Comparing nanobody variants against GrpE

The target is the nucleotide exchange factor GrpE from Chitinophagaceae.

Target sequence: MQHTLAIINQVFEIKQKLEQDNLAGKFERNFNRLFSAFEEEGYTCNNPLGERYTDSRSDCTANIVGRESKNMMITQVIKPIIYQKENGALTLIQKGIVIVESK

Starting nanobody, numbered sequentially along the chain: EVQLVESGGGLVQAGGSLRLSCAASGFSVEGLPATWYRQAPGKEREWVAAIFLDDNTTYADSVKGRFTISRDNSKNTVYLQMNSLKPEDTAVYYCNVLETDGLAKIYNYWGQGTQVTVSS

Here is the predicted structure of the unmutated complex.
Amino acid sequence: MQHTLAIINQVFEIKQKLEQDNLAGKFERNFNRLFSAFEEEGYTCNNPLGERYTDSRSDCTANIVGRESKNMMITQVIKPIIYQKENGALTLIQKGIVIVESK
Amino acid sequence: EVQLVESGGGLVQAGGSLRLSCAASGFSVEGLPATWYRQAPGKEREWVAAIFLDDNTTYADSVKGRFTISRDNSKNTVYLQMNSLKPEDTAVYYCNVLETDGLAKIYNYWGQGTQVTVSS
Repeated sequence: MQHTLAIINQVFEIKQKLEQDNLAGKFERNFNRLFSAFEEEGYTCNNPLGERYTDSRSDCTANIVGRESKNMMITQVIKPIIYQKENGALTLIQKGIVIVESK
Repeated sequence: EVQLVESGGGLVQAGGSLRLSCAASGFSVEGLPATWYRQAPGKEREWVAAIFLDDNTTYADSVKGRFTISRDNSKNTVYLQMNSLKPEDTAVYYCNVLETDGLAKIYNYWGQGTQVTVSS
């Protein structure tokens, strides 16, 4: 369980670093297979990058940079949101760790 | 032992420049979000500048065009270059680095601060 979360987190980080350098395309098939394998084990990994952040969402721990405003966006994702599937239901097992900024 | 140590503060005349350093030991600053804050006497702590995982930067409006945040991974150090200093920049400057472990535990590291005083 904890080893699987650590592996998912590292795979997510490596993918994100490659995307930032415009290198992820060479490895897209590899990442698709990795995340499909996690799904087969019951883990769903969501990347909330670019989503709106409000205090009502409970799936992320937000780190606010700059001025707070009504229009806060997730601009960086340090850790993904992870769900585990049990009996057809998804349980949140890791909150995303995100940076939010005023748009 | 995890440590952040700010240095480079001091007394400078208005219009002058200073470079602050935030040297880390016990962990690497590479790829970690880092933020400079400042606090003047009797005022609340104010966000100043941030550098993110991808080295993108953002600044408070009051310092845009005058201050530059940067990171040198080979020296494990975050910098704040402060140009065209004004008396209102007088404050204790603090460095913050956000680290997480492989299981998403959050660690907020803070330095003890360095005093910047800008005389008119």

All structures and binding effects here are computed, and it would take experiments to confirm them.

1. The first candidate carries L53T in the nanobody's CDR2, where the starting leucine rests against target I78. The mutation is computed to be strongly unfavorable, so the starting design remains the incumbent. No reliable binding mode emerges, which leaves no new contacts to inspect. Threonine is shorter and more polar than leucine, and probably covers the hydrophobic I78 side chain poorly.

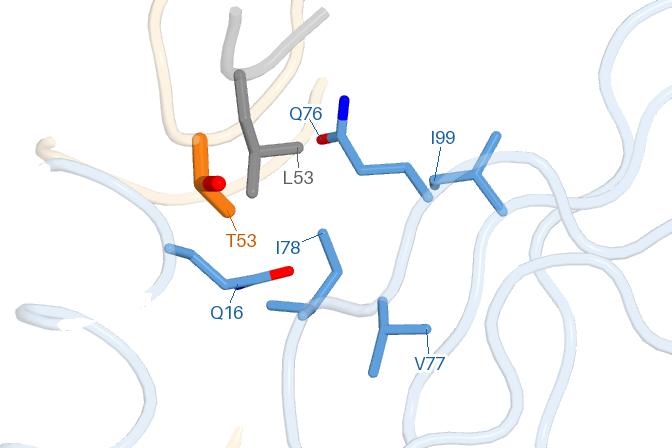
Close-up of L53T, with the old side chain in gray, the new one in orange, and target residues including Q76, I78 and I99 in blue. Each close-up shows one of several predicted models, with close polar atoms joined by dashes; only those that persist from model to model count as bonds in the text.

2. T58I changes a CDR2 threonine that only grazes target V65 and E101. This candidate is a far poorer predicted binder than the incumbent. Its placement on the target is uncertain, and such light original contacts do not explain so large a drop. One possibility is that an entirely nonpolar side chain is a bad neighbor for the E101 carboxylate.

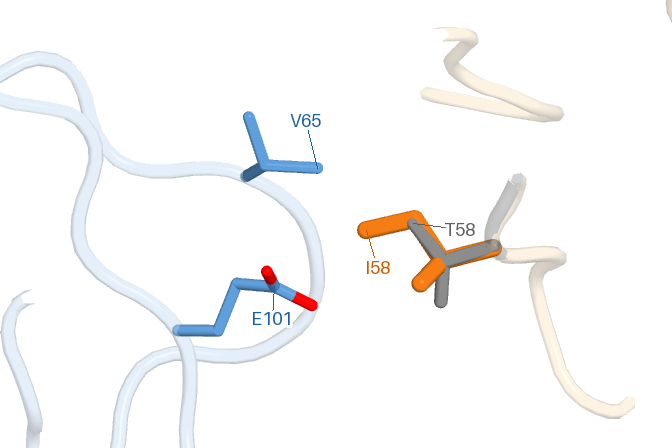
T58I overlaid on the incumbent's pose, beside target V65 and E101.

3. D54L replaces a CDR2 aspartate that lies against target Q20 and hydrogen-bonds to target Q76. The predicted effect is strongly negative, and the aspartate stays. The variant has no dependable modelled complex, but a leucine side chain cannot accept a hydrogen bond. The likely cost is losing the link to Q76 while putting a greasy group among polar amides.

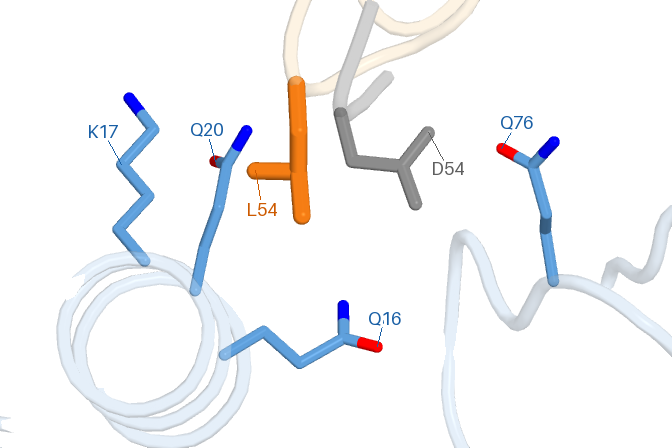
D54L with target Q16, K17, Q20 and Q76.

4. This candidate combines F52T and D54Q in CDR2. In the incumbent, F52 spreads over target V65, Q76, I99 and E101, while D54 touches target Q20 and hydrogen-bonds to Q76. The pair underperforms badly in silico and is dropped, with no trustworthy pose to examine. Threonine may be too small to fill the space the ring occupies, and the longer, neutral glutamine may upset the bond to Q76. Because they arrive together, this comparison cannot divide the blame.

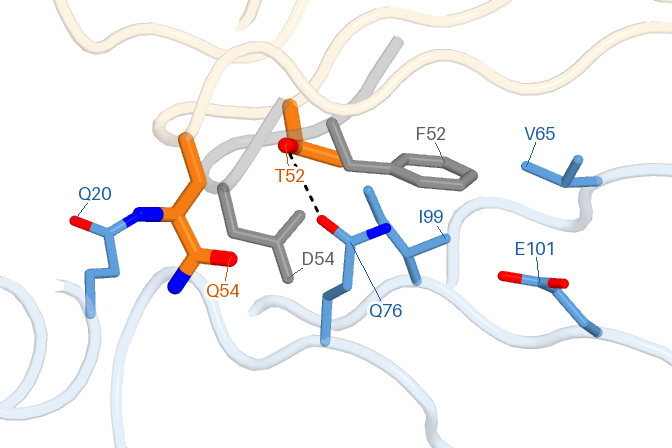
F52T and D54Q among target Q20, V65, Q76, I99 and E101.

5. L53D puts an aspartate in place of the CDR2 leucine that contacts target I78. It is expected to reduce affinity sharply, and the incumbent stands. The bound geometry is unresolved, though pressing a carboxylate against isoleucine would strip away its water with little in return. Together with L53T, this suggests that position 53 needs a nonpolar side chain with some reach.

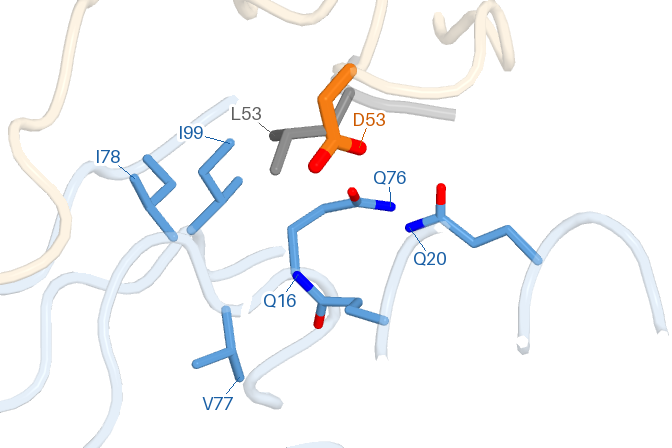
L53D superimposed on the incumbent's pose, near target Q76, V77, I78 and I99.

6. In CDR3, T100Q alters a threonine that sits against target I78 and I97 and hydrogen-bonds to target K79. The mutation is computed to be highly unfavorable and is not kept. No convincing complex is predicted. Glutamine can also form hydrogen bonds, so the trouble is plausibly geometric: its amide lies farther from the backbone than the hydroxyl of a compact threonine.

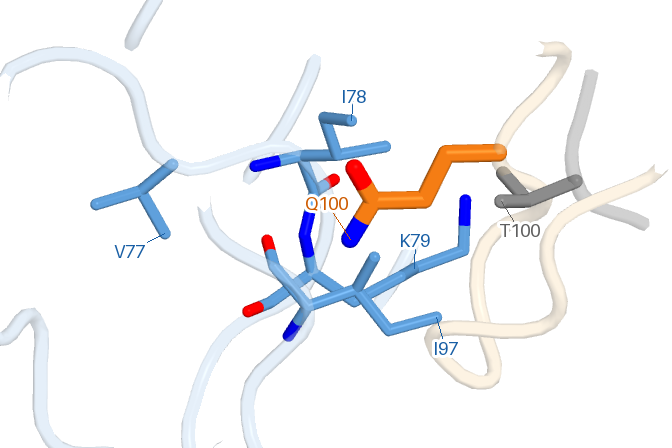
T100Q laid onto the incumbent's pose, with target V77, I78, K79 and I97.

7. A104M lengthens a CDR3 alanine whose neighbors on the target are K79, Q94 and I97. The candidate is a much poorer predicted binder, so alanine is retained. Methionine's contacts cannot be assigned with any confidence. A reasonable inference is that the methyl group already fills the available room, and a longer side chain pushes the loop off the surface.

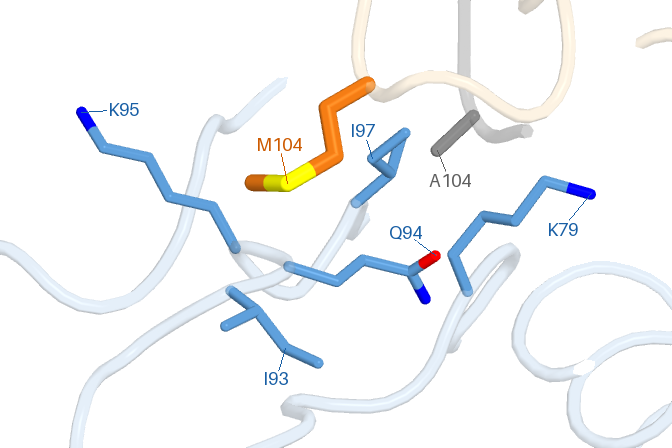
A104M and the target residues around it, including K79, Q94 and I97.

8. F52V exchanges the CDR2 phenylalanine lying across target V65, Q76, I99 and E101 for valine. The predicted effect is large and negative, leaving the incumbent in place. The nanobody has no well-defined position in this model. Valine is hydrophobic, but it is short and branches at the beta carbon, so it may fail to reach the target surface. The threonine in candidate 4 has much the same shape.

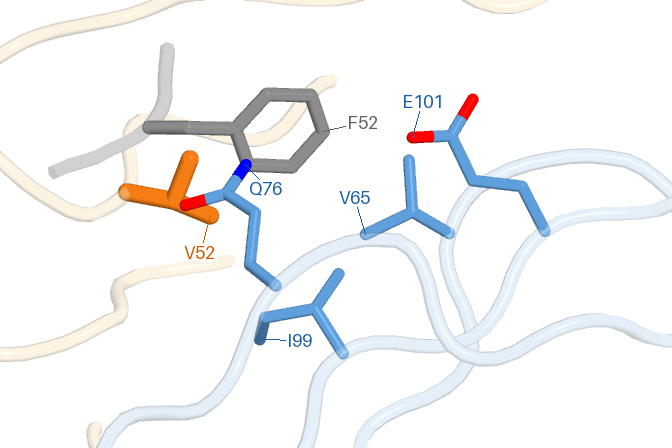
F52V facing target V65, Q76, I99 and E101.

9. L103W swaps in tryptophan for the CDR3 leucine that leans on Q2 and A6 of the target's N-terminal helix. It underperforms in silico by a wide margin and is set aside. Without a credible pose the cause is uncertain, but a broad, rigid indole may not fit beside the helix without displacing the rest of CDR3.

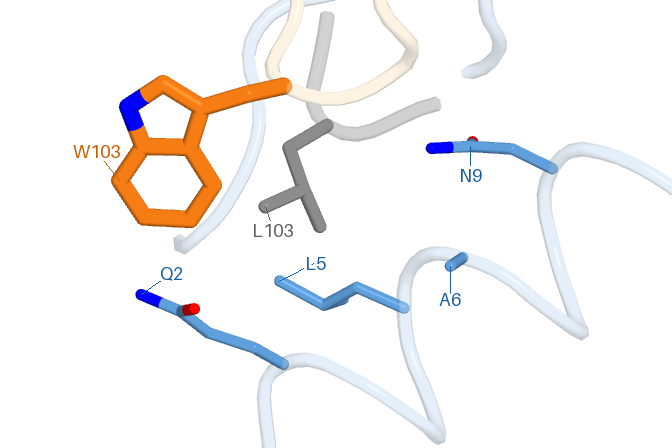
L103W placed on the incumbent's pose, alongside target Q2, L5, A6 and N9.

10. F52L substitutes leucine for the CDR2 phenylalanine that contacts target V65, Q76, I99 and E101. The mutation is computed to be favorable, and this candidate becomes the incumbent. L52 keeps Q76 and I99 but gives up V65 and E101 in this model, while the backbone of neighboring binder residue L53 gains a hydrogen bond to target Q76. Leucine reaches farther than valine or threonine and is less bulky than phenylalanine, which may preserve the useful packing while letting CDR2 settle into hydrogen-bonding range.

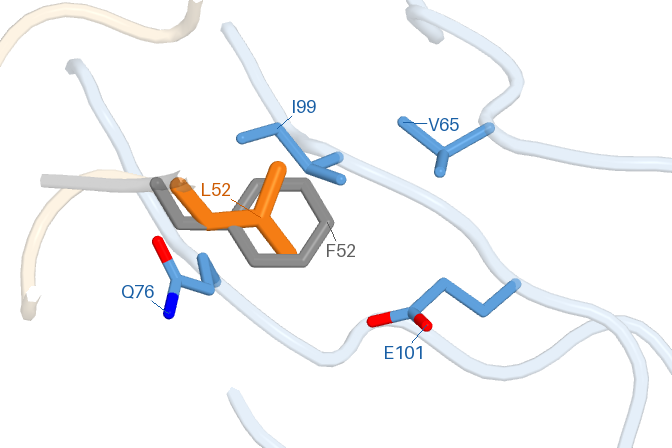
F52L shown with target V65, Q76, I99 and E101.

11. On the F52L background, T100L replaces the CDR3 threonine that touches target I78 and I97 and hydrogen-bonds to K79. It is expected to reduce affinity greatly, so T100 stays. The prediction does not settle on a bound arrangement. Leucine might suit the nearby isoleucines, but it adds bulk and has no hydroxyl. Taken with T100Q, this points to a site that prefers a small hydrogen-bonding residue.

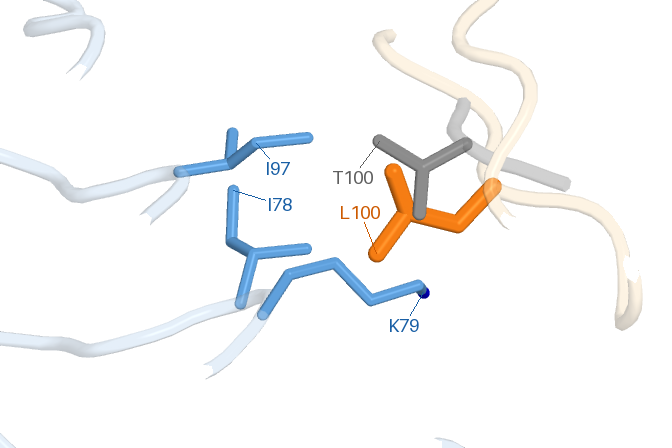
T100L mapped onto the incumbent's pose, next to target I78, K79 and I97.

12. T58R introduces arginine at the CDR2 position where threonine makes only glancing contact with target V65 and E101. The candidate outperforms the incumbent in silico, and T58R is carried forward with F52L. R58 now lies against both target residues and forms a salt bridge with E101. Its long aliphatic stem probably serves V65 while its charged tip complements the carboxylate, a combination that isoleucine cannot offer.

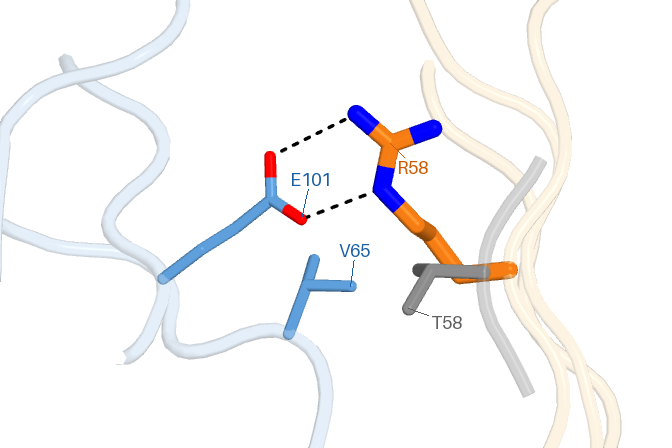
T58R beside target V65 and E101.

13. This candidate pairs P33L in CDR1 with G102P in CDR3. In the incumbent, P33 touches target I78 and I99, and the backbone of G102 hydrogen-bonds to target N9. The predicted effect is positive, and both mutations join the incumbent. L33 keeps I99 and trades I78 for target V65, while P102 retains the bond to N9 and adds contact with target A6. Leucine may fit the hydrophobic patch better, and proline may stiffen CDR3 in a useful conformation. Neither is tested alone, so the gain belongs to the pair.

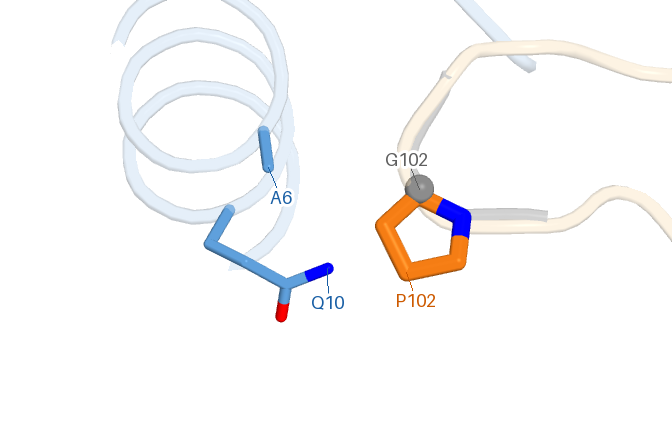
G102P with target A6 and Q10.

14. I106Y changes a CDR3 isoleucine that rests on target T61 and I97, both in strands. The candidate is a poorer predicted binder and is not adopted. Y106 touches the same residues, so the contacts alone do not account for the decline. A flat aromatic ring may simply match this surface less well than a branched aliphatic group.

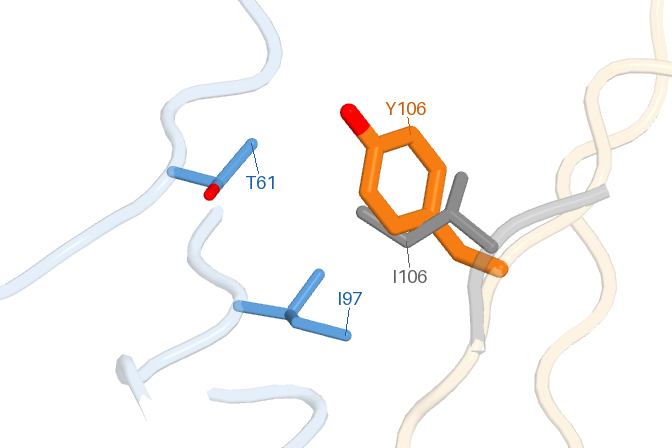
I106Y against target T61 and I97.

15. I106R puts arginine in place of that same isoleucine on target T61 and I97. The mutation is computed to be very unfavorable, and the incumbent holds. R106 keeps I97 but loses T61. Elsewhere in CDR3, T100 loses its hydrogen bond to target K79, and L103 comes away from target A6. Accommodating a long, charged side chain here seems to shift the loop, which would explain a larger penalty than tyrosine's.

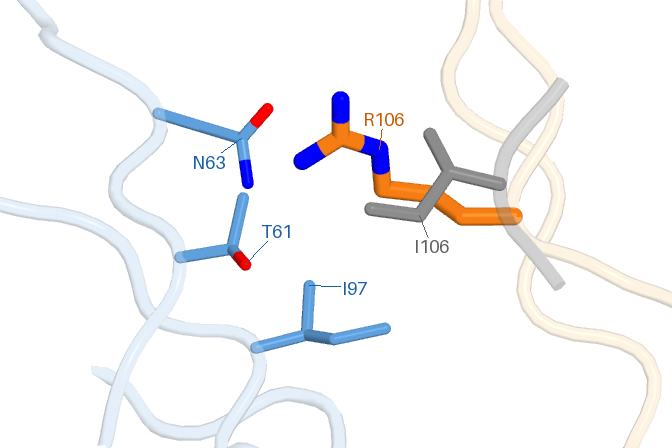
I106R near target T61, N63 and I97.

16. I106W replaces the CDR3 isoleucine contacting target T61 and I97 with tryptophan. It is expected to reduce affinity, so isoleucine remains. W106 keeps both neighbors, and binder T100 picks up contact with target I78, so the contacts offer no clear reason for the loss. As with tyrosine, a large ring may be the less suitable shape even though it touches the same residues.

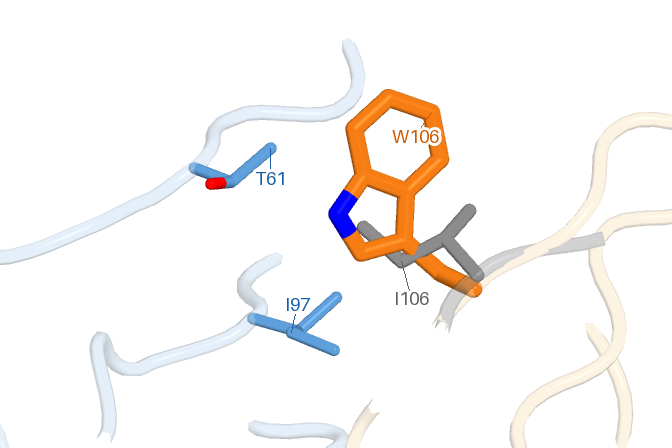
I106W alongside target T61 and I97.

The best design overall is candidate 13, which carries P33L, F52L, T58R and G102P. It is a far better predicted binder than the starting nanobody, and its interface is modelled with confidence.

Final sequence: EVQLVESGGGLVQAGGSLRLSCAASGFSVEGLLATWYRQAPGKEREWVAAILLDDNTRYADSVKGRFTISRDNSKNTVYLQMNSLKPEDTAVYYCNVLETDPLAKIYNYWGQGTQVTVSS

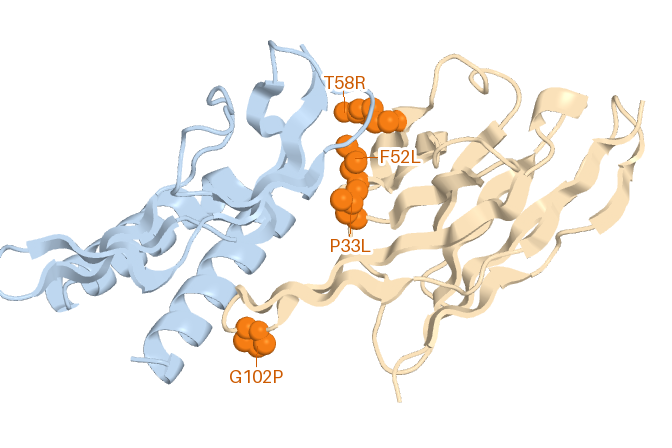
The whole final complex, with the target in pale blue, the nanobody in pale orange, and the side chains that differ from the start as orange spheres.

Against this target, the predictions favor medium-sized aliphatic side chains over the hydrophobic surface formed by V65, I78, I97 and I99. In the final model, binder L33 covers target V65 and I99, L52 meets V65 and Q76, L53 lies on Q76, I78 and I99, and I106 rests on T61 and I97. Binder W47, in the framework, touches target V65 and G66, and binder L98 touches target N63, although neither position is varied here.

Around that packing, the models favor well-matched polar partners. Binder D54 and the L53 backbone hydrogen-bond to target Q76, a compact T100 bonds to target K79, and R58 pairs its charge with target E101. Binder P102 and L103 meet the target's N-terminal helix, with proline supported only in combination with L33, while a small A104 tucks against target K79 and Q94.

The predictions argue against short beta-branched residues at binder position 52, short polar or acidic ones at 53, and purely hydrophobic replacements at 54, 58 and 100. They also disfavor extra bulk in CDR3 at 100, 103, 104 and 106, where every larger side chain tried is computed to bind less well.